# Reading side-chain substitutions in an antibody against a Laceyella DUF4879 protein

The target is a DUF4879 domain-containing protein from Laceyella.

Target sequence: MKGMVFMVKKGKGCTYALVTAMLLSGFAFPSVAGAAVTGHVYWSGAGVLYPGESIHSGKVFLPKGTKVLEITQIASGRDGEDPWQGSYEIKLLNRRGQVVDSCLGDNYNFQTTGECYLEGAKTGIHEVQITNLSSPEMNVLSAKLRD

Starting antibody Fv, numbered sequentially along each chain: VH: EVQLVESGGGLVQPGGSLRLSCAASGFTLSKYEINWVRQAPGKGLEWVGEILAKARGSTTHYAESVKGRFTISRDDSKNSLYLQMNSLKTEDTAVYYCARLGDYWGSPGLDDRGQGPWGQGTTVTVSS VL: DIVMTQTPLSLSVTPGQPASISCKSSQSLVDENDVSLLNWVLQKPGQSPQRLIYEASKRLSGVPDRFSGSGSGTDFTLKISRVEAEDVGVYYCMQNFRGITFGQGTKLEIK

The predicted pose of the binder on its target:
């Protein structure tokens, strides 16, 4: 079974952490009371995305500050030895449709969990969009917009 | 000119269902946020819900008083939207308007290019 | 929900005299561009509502100059400098900052 992998990817206001589930290890993960440090969940979603398709959060009222889009996903449909399946984008938009911040991520044919740090939100209505840019199939198992 | 026309109102018993229609002309409905607003007899205006533009995923939002009972949808081929009302209560008795209140989510909205259209309203009466 | 409170709830005005309607919101309506998302809506007798003012102070096309909106944040005012017979109706403030909510309405009558 794949181990836990952390991958930090440079982007405009974005940081990714790639986490592979350790289903067969039997080792205890550190018990962290810091689950409370993730803060309020403003929106959650899931869905299967074909190329060019997006999950839309709809209107989400956010207080000023950095938000985290936590995403667990798995992609498929490319043959070959390379586990890479394509790329995706997370955008935070303000009420006027302007991109406040965004992240780019990579899809693999194994399950990953990552965090997109979205900086610069002002208090008000926003939308999060998760777009499959190129993977033949991207399955978003869980997405959460939180503090 | 730009126009919204509601239809489908009528008399229905408590617990019943009714589907209202809102037909648009003079503009492409799916490019705009559209809202349902109601007015009970002798009362003020109350927001019911909205559907966002297609570019914003056509997501819907509802007032707490109707959430779970009312559903907004849009048929782009007919340039129309609908309000499906289920489990109706006497307090749902009102004139129902669809309106381009617009401003947000890509709508040109409230600018000087014209009054944002409201329909003429359709009356729903929920009574035994 | 953001609560919108109008005062007064009823006005009786002699033609040619000014009228003033207050609207207070339970929360600030200022958006990311320092614009207050407050609207004024008029419903004339027997008619559908129509918007008069958006972004607190901007008149829609076709709205006479005698209507003016002012205020920012939580406190807003609609003024009619010289009331005319055609101004009769119910005036609502409406916020679209967080959801959409209306005030209770202010009925304007000619005395």
């Amino acid at each position: 079974m794949k181990g836990m992998v952390f991958m930090v990817k440079k982007g405009k206001g974005c940081t990714y952490a790639l986490v592979t589930a350790m289903l067969l290890s039997g080792f205890a993960f550190p018990s962290v009371a810091g689950a409370a440090v993730t803060g309020h969940v403003y929106w959650s979603g899931a869905g299967v995305l074909y190329p060019g398709e997006s999950i839309h959060s709809g209107k989400v009222f956010l207080p000023k500050g950095t938000k985290v889009l936590e995403i667990t996903q798995i992609a498929s449909g490319r043959d070959g030895e390379d586990p890479w399946q394509g790329s995706y984008e997370i955008k935070l938009l303000n009420r006027r449709g302007q991109v406040v911040d965004s992240c780019l991520g990579d899809n693999y044919n194994f399950q990953t969990t990552g965090e997109c740090y979205l900086e610069g939100a002002k208090t008000g209505i926003h939308e999060v969009q998760i777009t499959n840019l190129s993977s033949p199939e991207m399955n978003v198992l869980s997405a959460k917009l939180r503090d | 000119e730009v126009q919204l026309v509601e239809s489908g109102g009528g008399l229905v018993q408590p617990g019943g269902s009714l589907r209202l229609s809102c037909a648009a002309s003079g503009f492409t409905l799916s490019k705009y946020e559209i809202n349902w607003v109601r007015q009970a007899p002798g009362k003020g205006l109350e927001w019911v819900g909205e559907i966002l533009a297609k570019a914003r995923g056509s997501t819907t939002h509802y007032a707490e008083s109707v959430k779970g009972r009312f559903t907004i949808s849009r048929d782009d081929s007919k340039n129309s939207l609908y309000l499906q009302m289920n489990s109706l209560k006497t307090e749902d008795t009102a004139v129902y308007y669809c309106a381009r209140l617009g401003d947000y989510w890509g709508s040109p909205g409230l600018d000087d290019r014209g009054q944002g259209p409201w329909g003429q309203g359709t009356t729903v009466t929920v009574s035994s | 929900d953001i609560v919108m409170t109008q005062t007064p709830l009823s006005l009786s005005v002699t033609p040619g005299q000014p009228a003033s309607i207050s609207c207070k919101s339970s929360q600030s309506l200022v958006d990311e561009n320092d614009v207050s998302l407050l609207n004024w809506v008029l419903q004339k007798p027997g008619q559908s509502p129509q918007r008069l003012i958006y972004e607190a102070s901007k008149r829609l096309s076709g709205v006479p100059d005698r209507f003016s909106g002012s205020g920012s944040g939580t406190d807003f005012t609609l003024k009619i400098s010289r009331v005319e017979a055609e101004d009769v109706g119910v005036y609502y403030c409406m916020q679209n900052f967080r959801g959409i909510t209306f005030g209770q309405g202010t009925k304007l009558e000619i005395k």

All structures and binding changes here come from a model's prediction of each variant's interface, not from measurement.

## Step 1: Heavy-chain glycine 57 to histidine and tyrosine 104 to histidine

With both histidines, the antibody is predicted to bind far worse than the starting design, our initial reference. Heavy-chain Gly57 in CDR-H2 only grazes target His56, while heavy-chain Tyr104 in CDR-H3 rests against target Arg95. The variant cannot be placed reliably, so its contacts are unknown. Losing either glycine's backbone freedom or tyrosine's broad ring could be responsible.

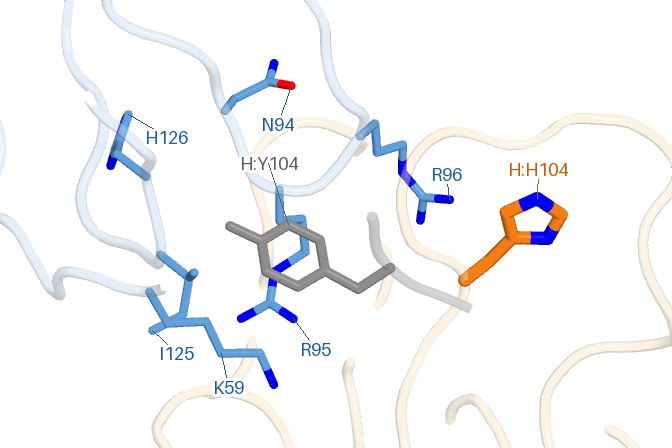
Heavy-chain tyrosine 104 (gray) to histidine (orange), with target residues including Lys59, Arg95 and Arg96 in blue. These views use one predicted model apiece and draw its polar contacts as dashes; the description keeps to bonds found in a majority of the models.

## Step 2: Heavy-chain threonine 59 to arginine

This variant is predicted to bind about as well as the reference, which stays in place. Heavy-chain Thr59 in CDR-H2 lies against target Gly58. The longer arginine keeps that contact, reaches target Ser57 and hydrogen bonds to the backbone of target His56. Meanwhile, heavy-chain Arg56 loses its hydrogen bond to the target's Asn94 backbone, so gains and losses may cancel.

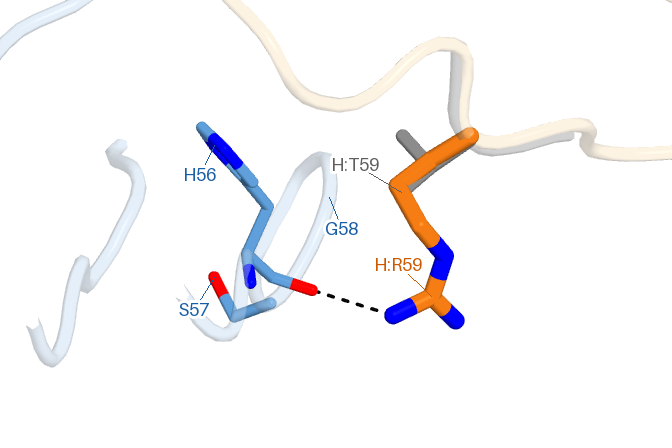
Heavy-chain threonine 59 to arginine, beside target His56, Ser57 and Gly58.

## Step 3: Heavy-chain arginine 56 to valine

Valine here makes a much poorer predicted binder. In the reference, this CDR-H2 arginine forms a salt bridge with target Glu127 and a hydrogen bond to the backbone of target Asn94. A short, nonpolar side chain can supply neither, which may be why the model finds no convincing arrangement for the complex.

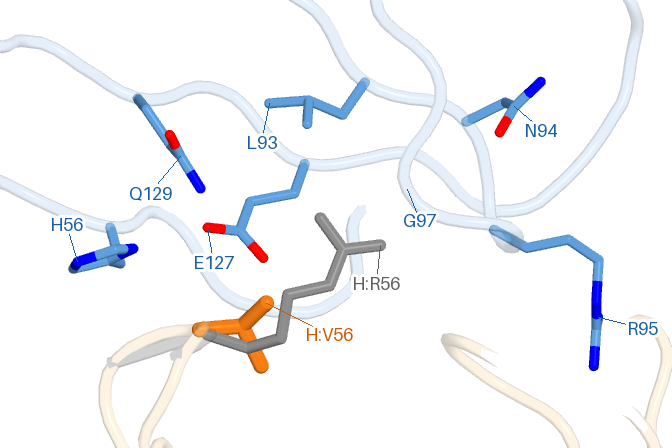
Heavy-chain arginine 56 to valine, with target Asn94, Arg95 and Glu127.

## Step 4: Light-chain glutamate 55 to tyrosine

By the model, the tyrosine variant is far less likely to bind. Light-chain Glu55 in CDR-L2 makes only marginal contact with target Arg96, and the variant's pose is uncertain, so the contacts do not explain the drop. Lost attraction to the arginine and crowding by the ring are both possibilities.

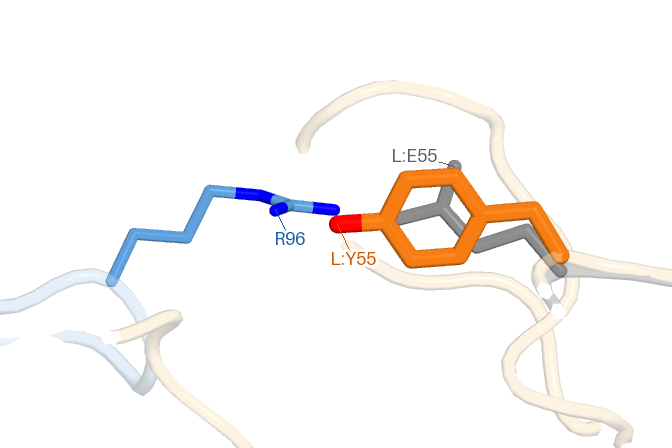
Light-chain glutamate 55 to tyrosine, overlaid on the reference pose near target Arg96.

## Step 5: Light-chain arginine 98 to asparagine

The asparagine variant is predicted to bind better and becomes the reference. Like the arginine, this CDR-L3 residue sits against target Phe61, but it also meets target Ile125. Light-chain Glu32 and Glu55 gain salt bridges to target Arg96, although light-chain Asn33 loses its packing there. Light-chain Phe97 adds a backbone hydrogen bond with target Arg95. Removing a positive charge plausibly helps the light chain settle against this basic surface.

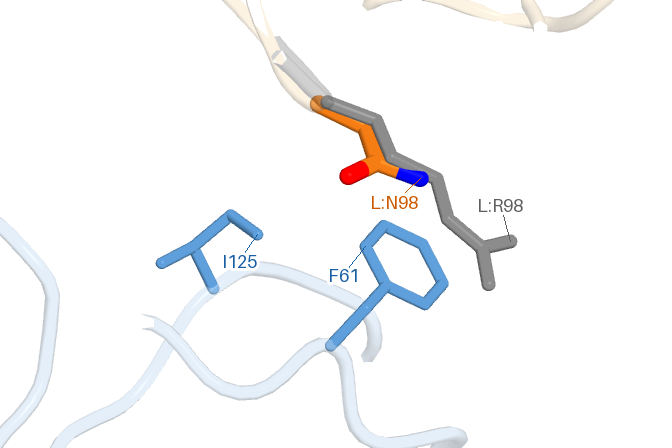
Light-chain arginine 98 to asparagine, beside target Phe61 and Ile125.

## Step 6: Heavy-chain arginine 56 to isoleucine

With isoleucine, the antibody is predicted to bind far more weakly than the new reference. The arginine now hydrogen bonds to the target backbone at Asn94 and Arg95 while pairing with target Glu127. Isoleucine merely brushes target His56 and Glu127, and heavy-chain Tyr104 takes over contacts with target Lys59 and Ile125 from its neighbor Trp105. As with valine, a hydrophobic side chain seems unable to replace arginine's reach and charge.

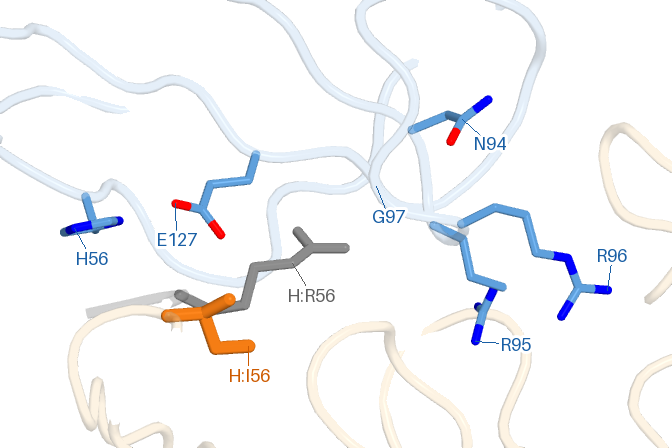
Heavy-chain arginine 56 to isoleucine, with target His56, Asn94, Arg95 and Glu127.

## Step 7: Heavy-chain glycine 57 to tyrosine and tryptophan 105 to tyrosine

Together, these tyrosines give a poorer predicted binder. Heavy-chain Tyr57 packs against and hydrogen bonds to target His56, which glycine hardly reaches. In CDR-H3, heavy-chain Tyr105 gives up tryptophan's contacts with target Lys59, Ile125 and His126. It lies along target Arg95 to Gly97, hydrogen bonding with Glu127 and the Arg95 backbone.

Elsewhere, the salt bridge from light-chain Glu32 to target Arg96 disappears. The new hydrogen bonds apparently do not repay the losses, though neither substitution can be blamed alone.

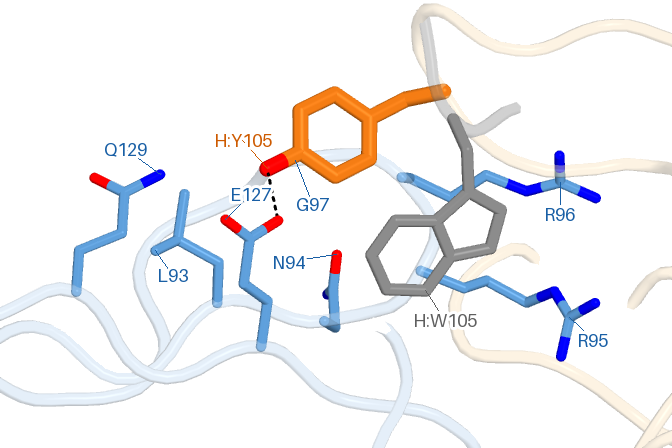
Heavy-chain tryptophan 105 to tyrosine, among target Arg95, Arg96, Gly97 and Glu127.

## Step 8: Heavy-chain glutamate 50 to arginine and light-chain asparagine 33 to glutamine

The model rates this variant much less likely to bind and gives it no dependable pose. Heavy-chain Glu50 in CDR-H2 forms a salt bridge with target Lys59, whereas light-chain Asn33 in CDR-L1 only skims target Arg96. Putting a positive charge beside the lysine is the likelier cause, but the effects are not separated.

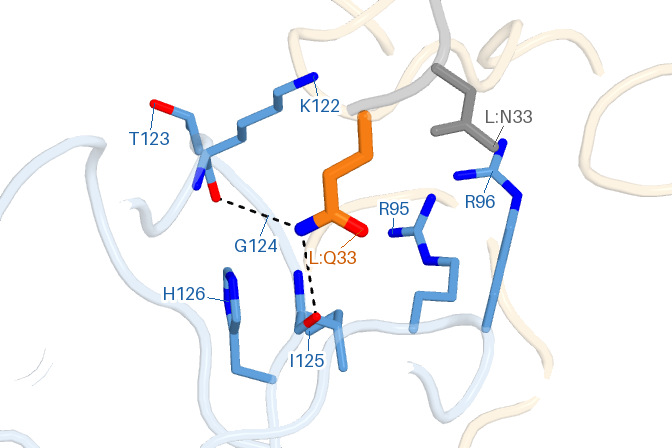
Light-chain asparagine 33 to glutamine, with target Arg95, Arg96 and Lys122.

## Step 9: Heavy-chain arginine 56 to histidine and glycine 57 to asparagine

Predicted binding is far worse with this pair. Heavy-chain His56 hydrogen bonds to target Glu127 but lacks arginine's salt bridge and bonds to the target backbone. Heavy-chain Asn57 makes fuller contact with target His56 than glycine does, while light-chain Glu32 loses its bridge to target Arg96. A mostly neutral histidine may be inadequate here, although replacing the glycine could also contribute.

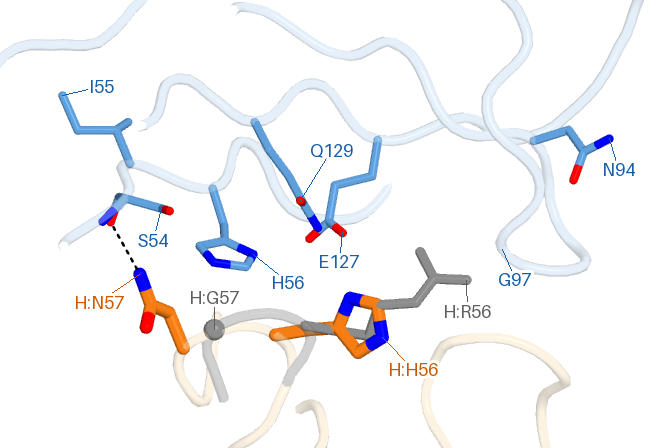
Heavy-chain arginine 56 to histidine and glycine 57 to asparagine, near target His56, Asn94 and Glu127.

## Step 10: Light-chain phenylalanine 97 to leucine

The leucine variant is predicted to bind much more weakly. Light-chain Phe97 in CDR-L3 spans target Phe61 and Gly124 and makes a backbone hydrogen bond with target Arg95. Leucine retains only the Phe61 contact, and light-chain Glu55 loses its salt bridge to target Arg96. Hydrophobicity alone seems insufficient: the flat ring probably covers this patch better and helps position the loop.

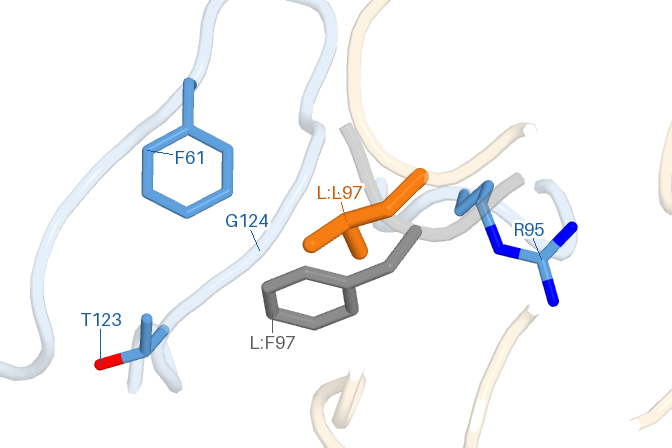
Light-chain phenylalanine 97 to leucine, with target Phe61, Arg95, Thr123 and Gly124.

## Step 11: Heavy-chain glycine 57 to serine and light-chain aspartate 31 to serine

These serines yield a far poorer predicted binder. Light-chain Asp31 in CDR-L1 forms a salt bridge with target Arg96, while heavy-chain Gly57 scarcely meets target His56. The variant has no trustworthy placement. Neutral serine cannot keep the salt bridge, which is a plausible cause, but the glycine substitution again clouds the interpretation.

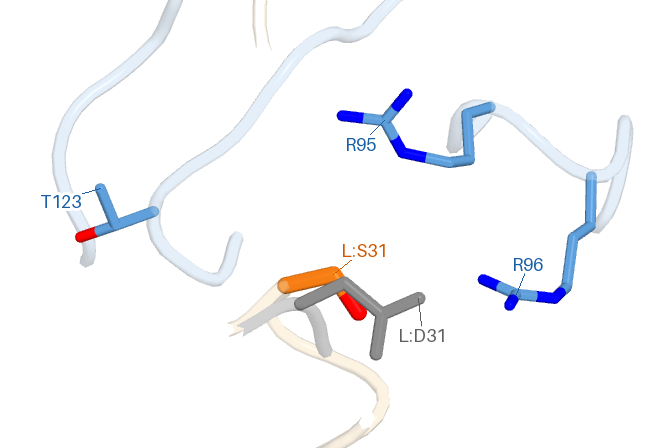
Light-chain aspartate 31 to serine, overlaid on the reference pose near target Arg95, Arg96 and Thr123.

## Step 12: Heavy-chain glycine 102 to glutamate and light-chain glycine 99 to phenylalanine

This variant is predicted to bind more tightly, and both substitutions join light-chain Asn98 in the reference. Neither glycine contacts the target consistently. Now light-chain Phe99 in CDR-L3 rests against target Lys59, and heavy-chain Glu102 in CDR-H3 just reaches it. Light-chain Asn33 also regains its packing against target Arg96. The ring may cover the lysine's hydrocarbon stem while the acid complements its charge, but either could account for the gain.

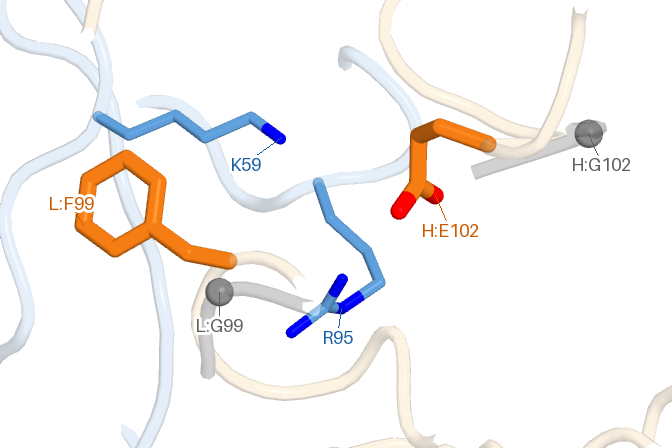
Light-chain glycine 99 to phenylalanine and heavy-chain glycine 102 to glutamate, with target Lys59 and Arg95.

## Step 13: Heavy-chain glutamate 33 to tryptophan

Tryptophan leaves the antibody far less likely to bind, by the model. Heavy-chain Glu33 in CDR-H1 makes a salt bridge with target Lys59. The indole still touches that lysine but cannot balance its charge. Despite added packing elsewhere, against target Glu127 and Thr123, charge pairing appears to matter more than bulk at this position.

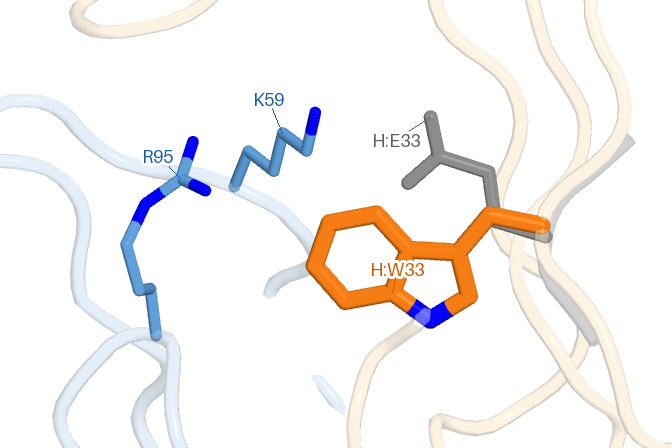
Heavy-chain glutamate 33 to tryptophan, beside target Lys59 and Arg95.

## Step 14: Light-chain asparagine 96 to glutamate

Glutamate gives a better predicted binder and is carried into the reference. This CDR-L3 position makes the same backbone hydrogen bond with target Arg95 before and after, so its own contacts do not explain the gain.

Elsewhere, heavy-chain Gly106 forms a backbone-to-backbone hydrogen bond with target Arg96, and light-chain Phe97 reaches target Thr123, while some packing against target Asn94 and Arg95 is lost. The extra negative charge may suit the basic site from a distance.

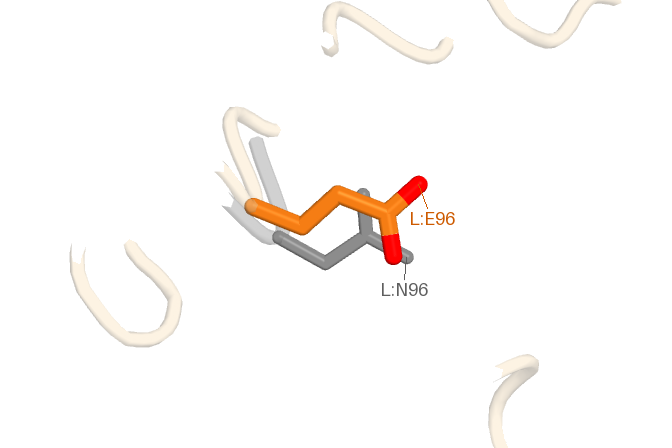
Light-chain asparagine 96 to glutamate, with no target residue near enough to show.

## Step 15: Heavy-chain tryptophan 105 to aspartate

The aspartate variant is predicted to bind worse. Heavy-chain Trp105 now covers target Leu93, Arg96, Gly97 and Glu127, whereas aspartate makes no lasting contact. The backbone bond from neighboring Gly106 also goes, although heavy-chain Glu102 gains a salt bridge to target Lys59. Even beside a basic patch, this position seems to need a broad surface more than a negative charge.

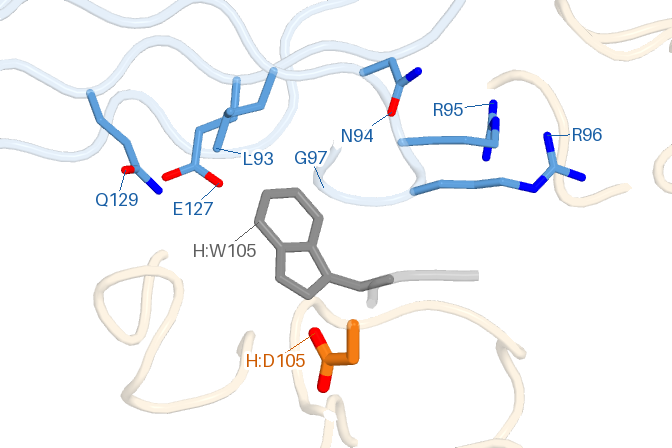
Heavy-chain tryptophan 105 to aspartate, with target Leu93, Arg96, Gly97 and Glu127.

## Step 16: Light-chain aspartate 31 to threonine and asparagine 98 to arginine

Much weaker binding is predicted for this pair. Light-chain Thr31 loses aspartate's salt bridge to target Arg96 and only grazes target Arg95. Heavy-chain Tyr104 and Gly106 also lose hold of target Arg96, while light-chain Arg98 keeps the contact with target Phe61. Both substitutions make the antibody more positive, and step 5 already favors asparagine at position 98, so both may contribute.

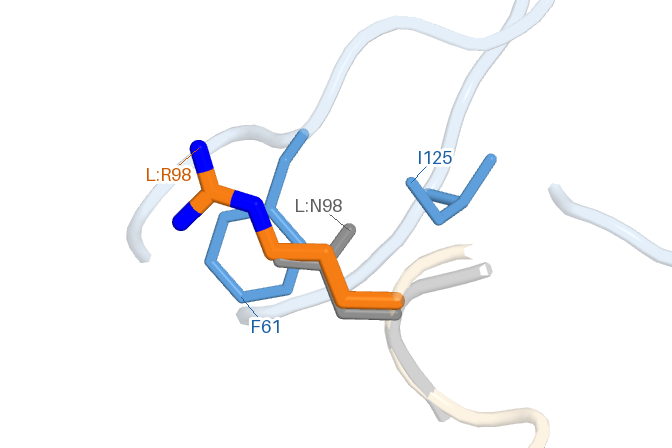
Light-chain asparagine 98 to arginine, beside target Phe61 and Ile125.

## Step 17: Heavy-chain arginine 56 to serine and glycine 57 to tyrosine

This combination is a much poorer predicted binder, so the reference stands. Heavy-chain Arg56 pairs with target Glu127, though it also sits near the like-charged target Lys59. Serine engages neither. Heavy-chain Tyr57 adds packing against target His56, but heavy-chain Tyr104 loses target Arg95 and Arg96. The result fits a need for the salt bridge, without isolating it.

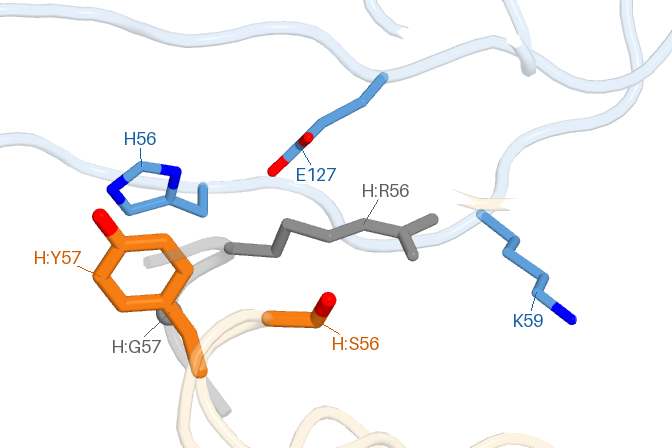
Heavy-chain arginine 56 to serine and glycine 57 to tyrosine, with target His56, Lys59 and Glu127.

## The substitutions carried forward

The reference from step 14 is the best design overall. It is predicted to bind far better than the start, with a confidently modelled interface. It carries heavy-chain glycine 102 to glutamate, plus light-chain asparagine 96 to glutamate, arginine 98 to asparagine and glycine 99 to phenylalanine.

Final sequence: VH: EVQLVESGGGLVQPGGSLRLSCAASGFTLSKYEINWVRQAPGKGLEWVGEILAKARGSTTHYAESVKGRFTISRDDSKNSLYLQMNSLKTEDTAVYYCARLEDYWGSPGLDDRGQGPWGQGTTVTVSS VL: DIVMTQTPLSLSVTPGQPASISCKSSQSLVDENDVSLLNWVLQKPGQSPQRLIYEASKRLSGVPDRFSGSGSGTDFTLKISRVEAEDVGVYYCMQEFNFITFGQGTKLEIK

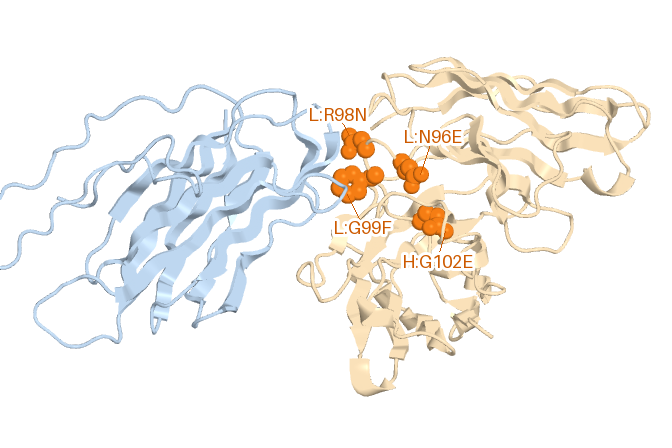
The final complex, with the target pale blue, the antibody pale orange and the substituted side chains as orange spheres.

## What this target wants from a binder

The predictions favor acidic side chains around the target's basic residues. Heavy-chain Glu33 and Glu50 pair with target Lys59, and light-chain Asp31 and Glu32 with target Arg96. Light-chain Glu55 and Glu96 are also preferred over the alternatives tried, as is neutral asparagine at light-chain position 98. The main exception is heavy-chain position 56, where a long, positive arginine reaches target Glu127.

Aromatic rings supply much of the favored packing. Light-chain Phe97 covers target Phe61, Thr123 and Gly124, while heavy-chain Tyr104 and Trp105 lie along the target's Arg95 to Gly97 loop. Light-chain Phe99 and heavy-chain Glu102, beside target Lys59, are supported only as a pair.

The predictions argue against removing the charge partners, shrinking light-chain Phe97 or heavy-chain Trp105, and restoring arginine at light-chain position 98. Keeping heavy-chain Gly57 is prudent, although it is never varied alone. Extra contacts near target His56 bring no evident predicted gain, so the charge pairs and aromatic packing take priority.